The target was peptidyl-tRNA hydrolase from Candidatus Marsarchaeota.

Target sequence: MDTDYKQVIVVRKDLKLGCGKIAAQVAHASLGSYLECLKLKPEWVTRWKEKGWKKVVTRVLSESEIPPLIEQSKKLNVPFFIVYDAGLTQIPPNTLTCVGFGPAPSDIIDKITGHLKLL

Starting minibinder: DKNIERYVGVYKIYDKDSGSELLLTEFIEKNKKTGKVYLFVTIVDLNTNKEWRVVYMYDKNTGKFKELFYAPIGYMSLEEARKKAEKLSQ

Every structure and binding outcome here was computed, not measured.

## Mutant 1: positions 16 and 65

With glutamate in place of the binder's Lys16 and serine in place of Phe65, predicted binding fell below that of the starting design, the first incumbent. Phe65 had rested against the target's His28, Gly32, Leu35 and Phe81, whereas serine reached only His28, adding a hydrogen bond. Glu16, in a loop, formed a backbone hydrogen bond with target Leu119. Lost nonpolar contact may have outweighed these gains.

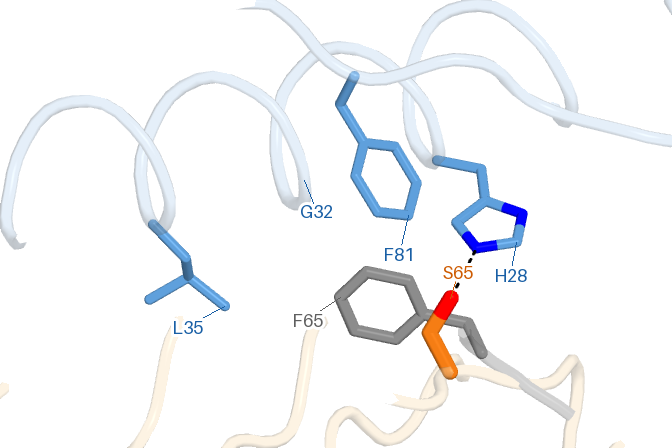
Serine (orange, new) in place of Phe65 (gray, old), with the target's His28, Gly32, Leu35 and Phe81 in blue. Dashes in these pictures mark polar contacts in a single prediction; the discussion ignores those that don't recur across predictions.

## Mutant 2: positions 13 and 24

Lysine in place of Ile13 and isoleucine in place of Leu24 made the predicted binding outlook strongly negative. The original strand residues had touched the target's Ala23, with Ile13 also reaching Val57 and Leu24 reaching Ala27. The mutant could not be placed reliably on the target, perhaps because this nonpolar patch offered a charged lysine no partner.

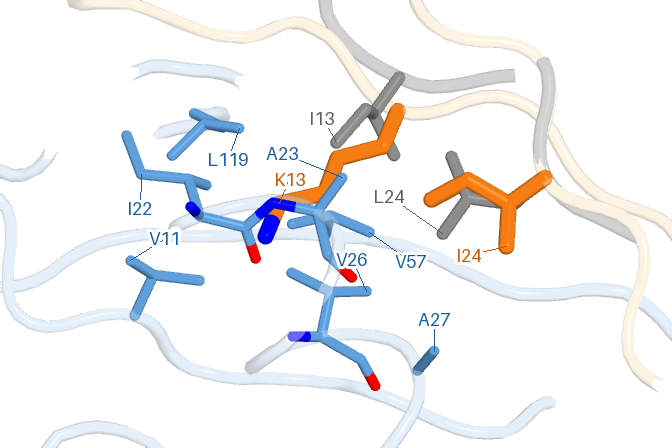
Lysine in place of Ile13 and isoleucine in place of Leu24, overlaid on the earlier pose near target Ala23, Ala27 and Val57.

## Mutant 3: positions 24 and 43

The mutant with valine in place of Leu24 and leucine in place of Ile43 was set against the incumbent, and its predicted binding was far inferior. The shorter valine only grazed the target's Ala23 and Ala27, while Leu43 kept target Ala23 but lost Ala24. Alanines protrude little from a helix, so covering them probably depended on side-chain reach and shape.

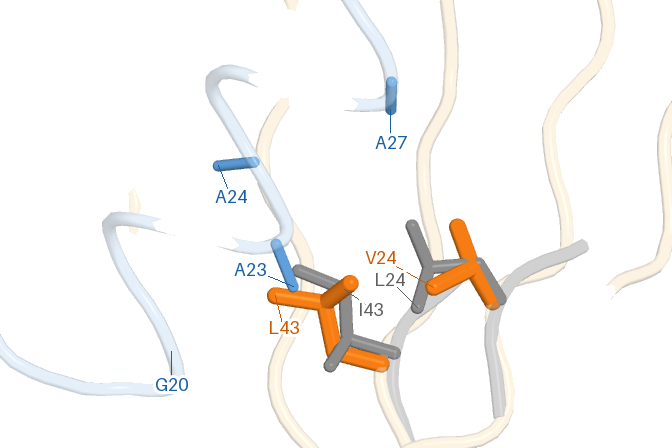
Valine in place of Leu24 and leucine in place of Ile43, beside target Ala23, Ala24 and Ala27.

## Mutant 4: positions 7 and 17

After lysine went in place of both Tyr7 and Asp17, predicted binding was sharply reduced. Tyr7 had lain against the target's Leu31, Tyr34, Trp48 and Lys49 and hydrogen-bonded to its Lys55. Asp17 had formed a salt bridge with target Lys13. Neither replacement held a lasting contact, and both may have been repelled by the target's lysines.

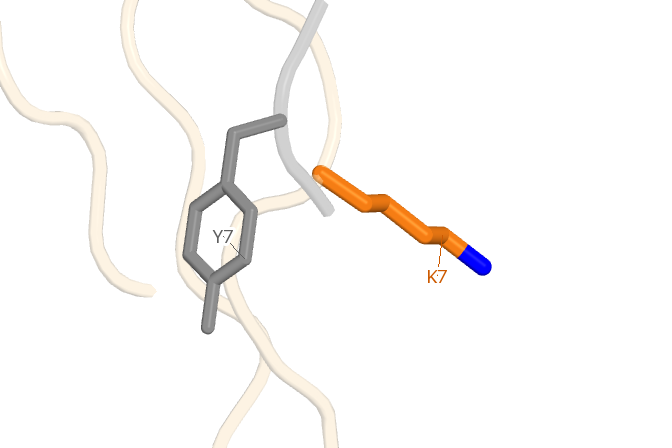
Lysine in place of Tyr7, with the old binder overlaid on the new pose and no target residue near enough to draw.

## Mutant 5: positions 58 and 65

For alanine in place of Tyr58 and tryptophan in place of Phe65, the predicted outlook was negative. Tyr58 had only brushed the target's Lys39, and alanine made no stable contact. Tryptophan kept target His28 and Leu35 and added Leu31, but lost Gly32 and Phe81, suggesting that the larger ring sat less snugly.

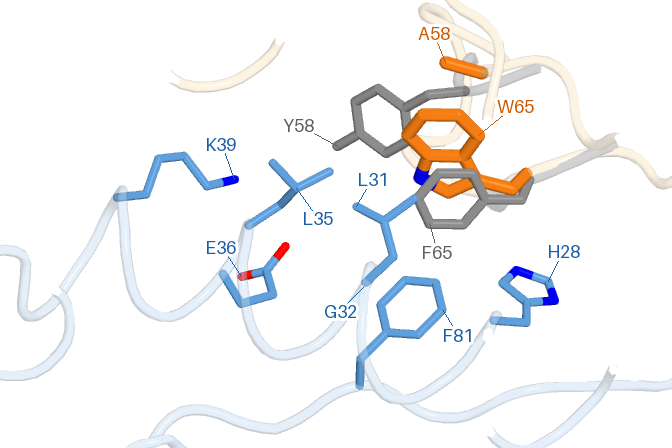
Tryptophan in place of Phe65 and alanine in place of Tyr58, near target His28, Leu31, Leu35 and Phe81.

## Mutant 6: positions 52 and 56

With tyrosine in place of Trp52 and glutamine in place of Tyr56, modelled binding proved far inferior to the incumbent's. Neither residue at 52 engaged the target consistently. Tyr56 had leaned on target His28 and hydrogen-bonded to the backbone of target Ala24. Glutamine still touched His28 but bonded to that residue's backbone instead. A flexible polar chain may have been a poor substitute for a ring.

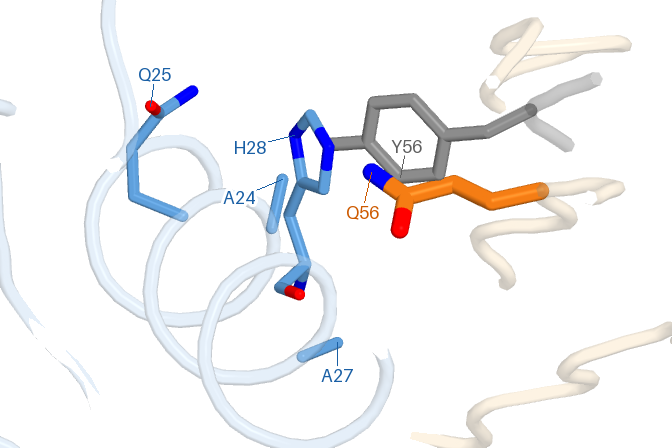
Glutamine in place of Tyr56, beside target Ala24, Gln25, Ala27 and His28.

## Mutant 7: positions 9 and 65

With isoleucine in place of Gly9 and serine in place of Phe65, predicted binding improved, and this mutant became the incumbent. Ile9, on the first strand, settled against the target's Trp53, which glycine had hardly reached. Ser65 again traded broad packing for a hydrogen bond to target His28, and the binder's Tyr7 lost contacts. Since Ser65 had also appeared in a losing mutant, the new nonpolar contact at 9 was the likelier source of the gain.

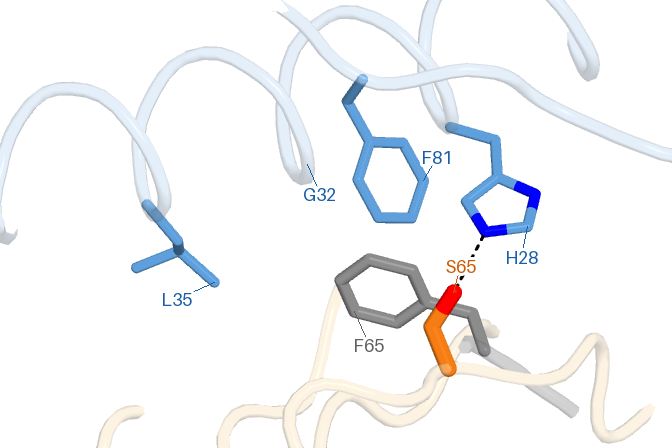
Serine in place of Phe65, with target His28, Gly32, Leu35 and Phe81.

## Mutant 8: positions 28 and 39

Leucine in place of Ile28 and glutamate in place of Leu39 gave a strongly negative binding forecast. Position 28 still touched the target's Leu31. Glu39 did too, but it lost target Ala27 and put a charge against a greasy helix face, where shedding water was probably costly.

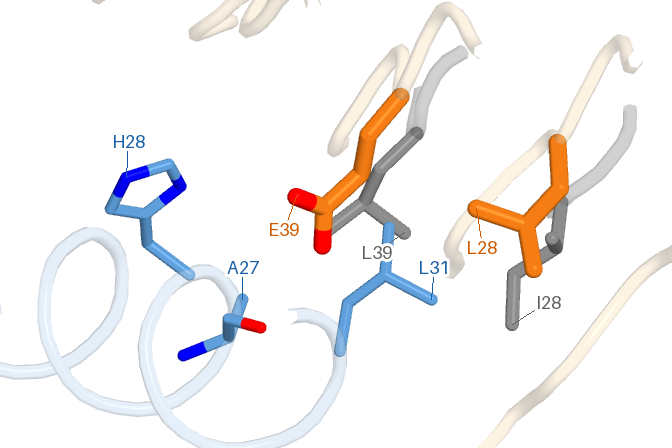
Glutamate in place of Leu39 and leucine in place of Ile28, facing target Ala27, His28 and Leu31.

## Mutant 9: positions 9 and 56

The mutant carrying glycine in place of Ile9 and histidine in place of Tyr56 fell far short of the incumbent in predicted binding. Glycine gave up the contact with the target's Trp53. Histidine preserved the hydrogen bond to target Ala24's backbone and the contact with His28, although its packing shifted from Ala24 to Ala27. The result fitted a useful role for Ile9, but the smaller, more polar ring could also have hurt.

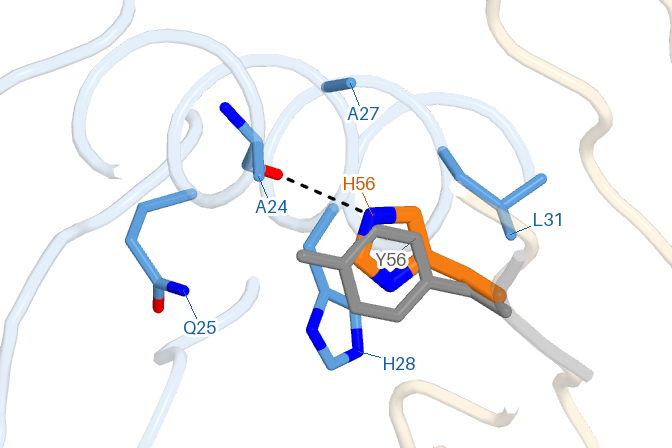
Histidine in place of Tyr56, beside target Ala24, Ala27 and His28.

## Mutant 10: positions 58 and 70

With phenylalanine in place of both Tyr58 and Tyr70, predicted binding rose, making this the new incumbent. In the previous one, Tyr58 had touched the target's Leu35 and hydrogen-bonded to its Glu36. Phe58 instead nestled among target His28, Leu31, Gly32, Leu35 and Phe81, largely the site Phe65 had vacated. Phe70 kept tyrosine's contacts with target Gly20, Lys21 and Ala24. Losing the hydroxyl plausibly let ring 58 enter a nonpolar site, though neither mutation was tested alone.

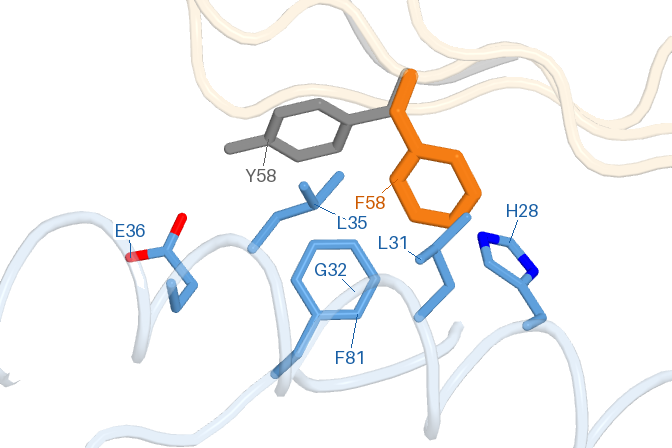
Phenylalanine in place of Tyr58, among target His28, Leu31, Gly32, Leu35, Glu36 and Phe81.

## Mutant 11: positions 14 and 60

For lysine in place of Tyr14 and leucine in place of Lys60, the predicted outlook was neutral, so the incumbent stayed. Position 14 skimmed the target's Leu119 either way. Leu60 gave a previously unengaged loop position a contact with target Leu35, perhaps adding little because the binder's Phe58 and Val37 already covered that residue.

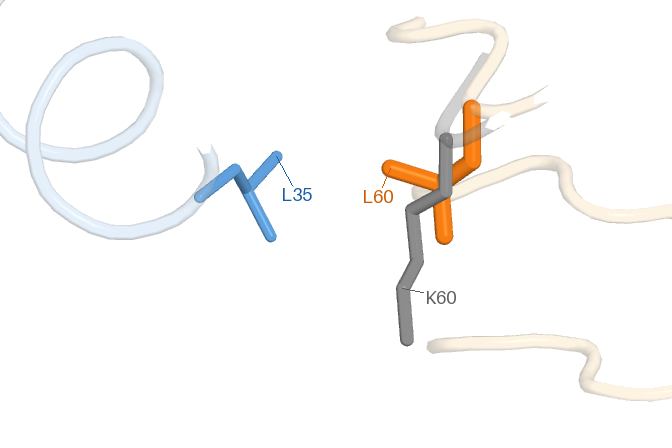
Leucine in place of Lys60, next to target Leu35.

## Mutant 12: positions 7 and 56

With glutamate in place of Tyr7 and phenylalanine in place of Tyr56, modelled binding was about level with the incumbent's, and neither was kept. Tyr7 had by now drifted out of contact, whereas Glu7 hydrogen-bonded to the target's Tyr34 and formed a salt bridge with its Lys49. Phe56 lost the backbone hydrogen bond but still lay against target Ala24 and His28. Unless the mutations offset each other, the ring mattered more than its hydroxyl.

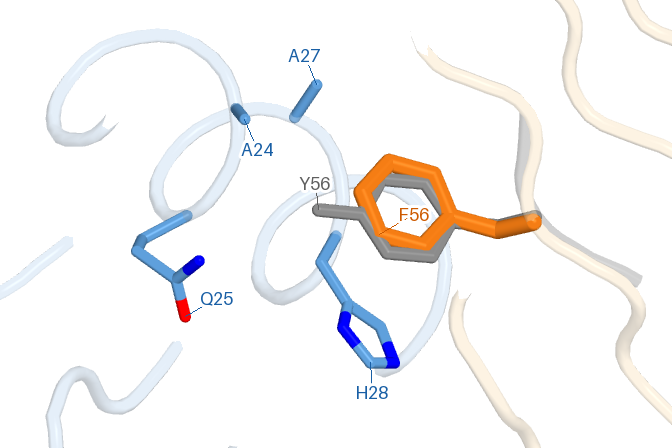
Phenylalanine in place of Tyr56, beside target Ala24, Ala27 and His28.

## Mutant 13: positions 24 and 28

After alanine went in place of Leu24 and aspartate in place of Ile28, predicted binding dropped steeply. Leu24 had covered the target's Ala23, while Ile28 had only just reached its Leu31. No trustworthy bound arrangement emerged. Shrinking one side chain and charging the other may have disrupted the nonpolar face or the strand itself.

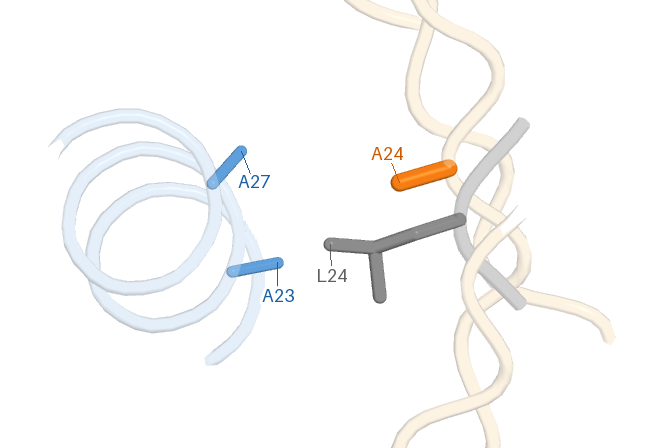
Alanine in place of Leu24, with target Ala23 and Ala27.

## Mutant 14: positions 16 and 60

Glutamate in place of Lys16 and leucine in place of Lys60 left the binding forecast neutral and the incumbent standing. Glu16 kept the contact with the target's Leu119 and added a backbone hydrogen bond, which needs no particular side chain. Leu60 again reached target Leu35 without evident benefit, while the binder's Val37 let go of it.

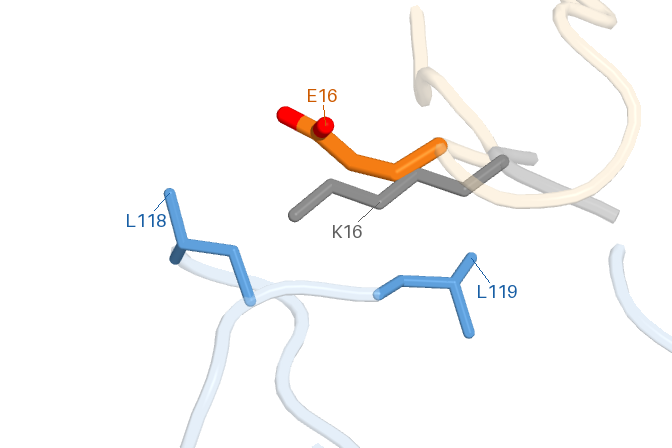
Glutamate in place of Lys16, near target Leu118 and Leu119.

## Mutant 15: positions 7 and 16

The mutant with glutamate in place of both Tyr7 and Lys16 was about indistinguishable from the incumbent in predicted binding and was not retained. Glu7 again paired with the target's Tyr34 and Lys49, and Glu16 still touched target Leu119. The new polar bonds may only have replaced bonds to water. The apparent tolerance at 16 also pointed to losing Phe65 as the trouble in mutant 1.

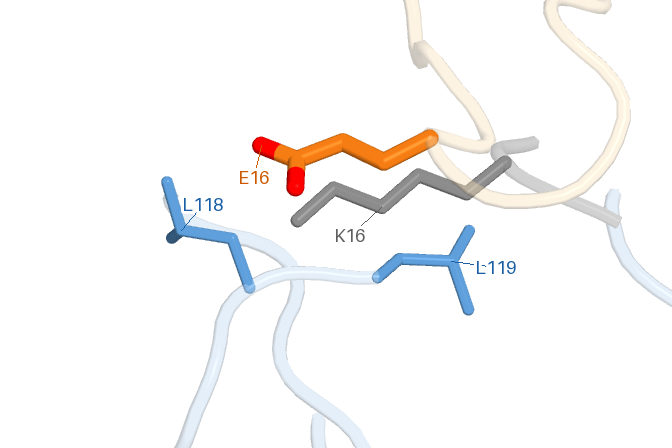
Glutamate in place of Lys16, alongside target Leu118 and Leu119.

## Mutant 16: positions 58 and 67

With isoleucine in place of Phe58 and leucine in place of Glu67, predicted binding was greatly reduced. Ile58 kept the target's Leu31 but lost His28, Gly32, Leu35 and Phe81. Leu67 exchanged a salt bridge with target Lys21 for a contact with target Leu88. Either loss could have contributed.

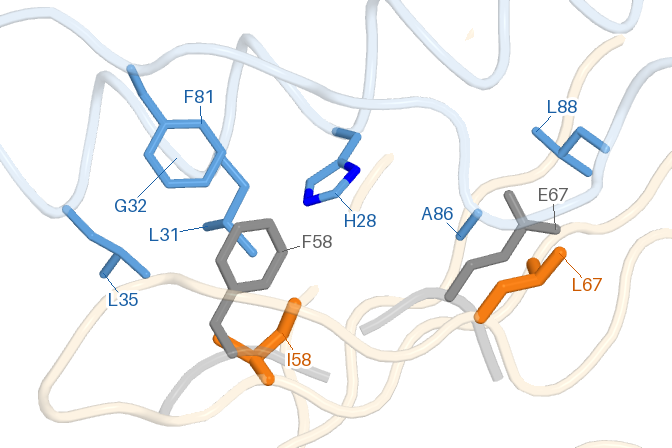
Isoleucine in place of Phe58 and leucine in place of Glu67, with target His28, Leu31, Phe81 and Leu88.

## Mutant 17: positions 45 and 58

For methionine in place of Asp45 and valine in place of Phe58, the predicted outlook was strongly negative. Methionine made fuller contact with the target's Cys19 than aspartate had, but valine reached only target Leu31 and Leu35. As with isoleucine, a short branched side chain seemed unable to span the site the ring had filled.

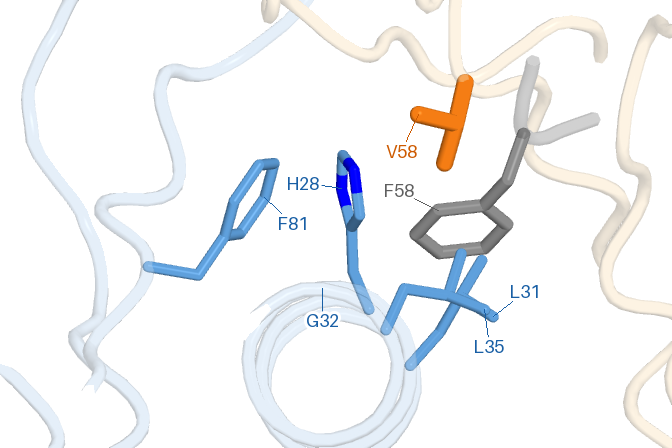
Valine in place of Phe58, facing target His28, Leu31, Gly32, Leu35 and Phe81.

## What the target wanted

The best design was mutant 10, which had a confidently predicted interface and differed from the start by Ile9, Phe58, Ser65 and Phe70.

Final sequence: DKNIERYVIVYKIYDKDSGSELLLTEFIEKNKKTGKVYLFVTIVDLNTNKEWRVVYMFDKNTGKSKELFFAPIGYMSLEEARKKAEKLSQ

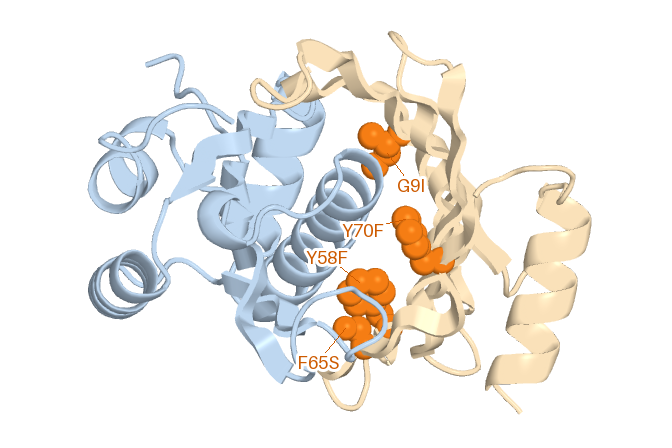
The final complex, with the target pale blue, the binder pale orange and the changed side chains as orange spheres.

The predictions favored a largely nonpolar sheet laid over the target helix running from Cys19 past Leu35. They favored a phenylalanine in the site around target His28, Gly32, Leu35 and Phe81, finally supplied by binder position 58, with a small serine at 65. The best design also had an isoleucine at 9 against target Trp53, and six-membered aromatic rings at 56 and 70 near target Ala24, where hydroxyls seemed dispensable.

The binder's Ile13, Leu24, Leu39 and Ile43 covered the target's helical alanines, and its Asp15, Asp17 and Glu67 paired with target Lys13 and Lys21. Extra contacts from binder positions 7, 16 and 60 brought no clear predicted gain. Because mutations came in pairs, individual blame remained uncertain, but the predictions disfavored charges on the nonpolar face, shortening or reshaping Leu24, losing the acidic partners of the target's lysines, and replacing Phe58 with a small branched residue.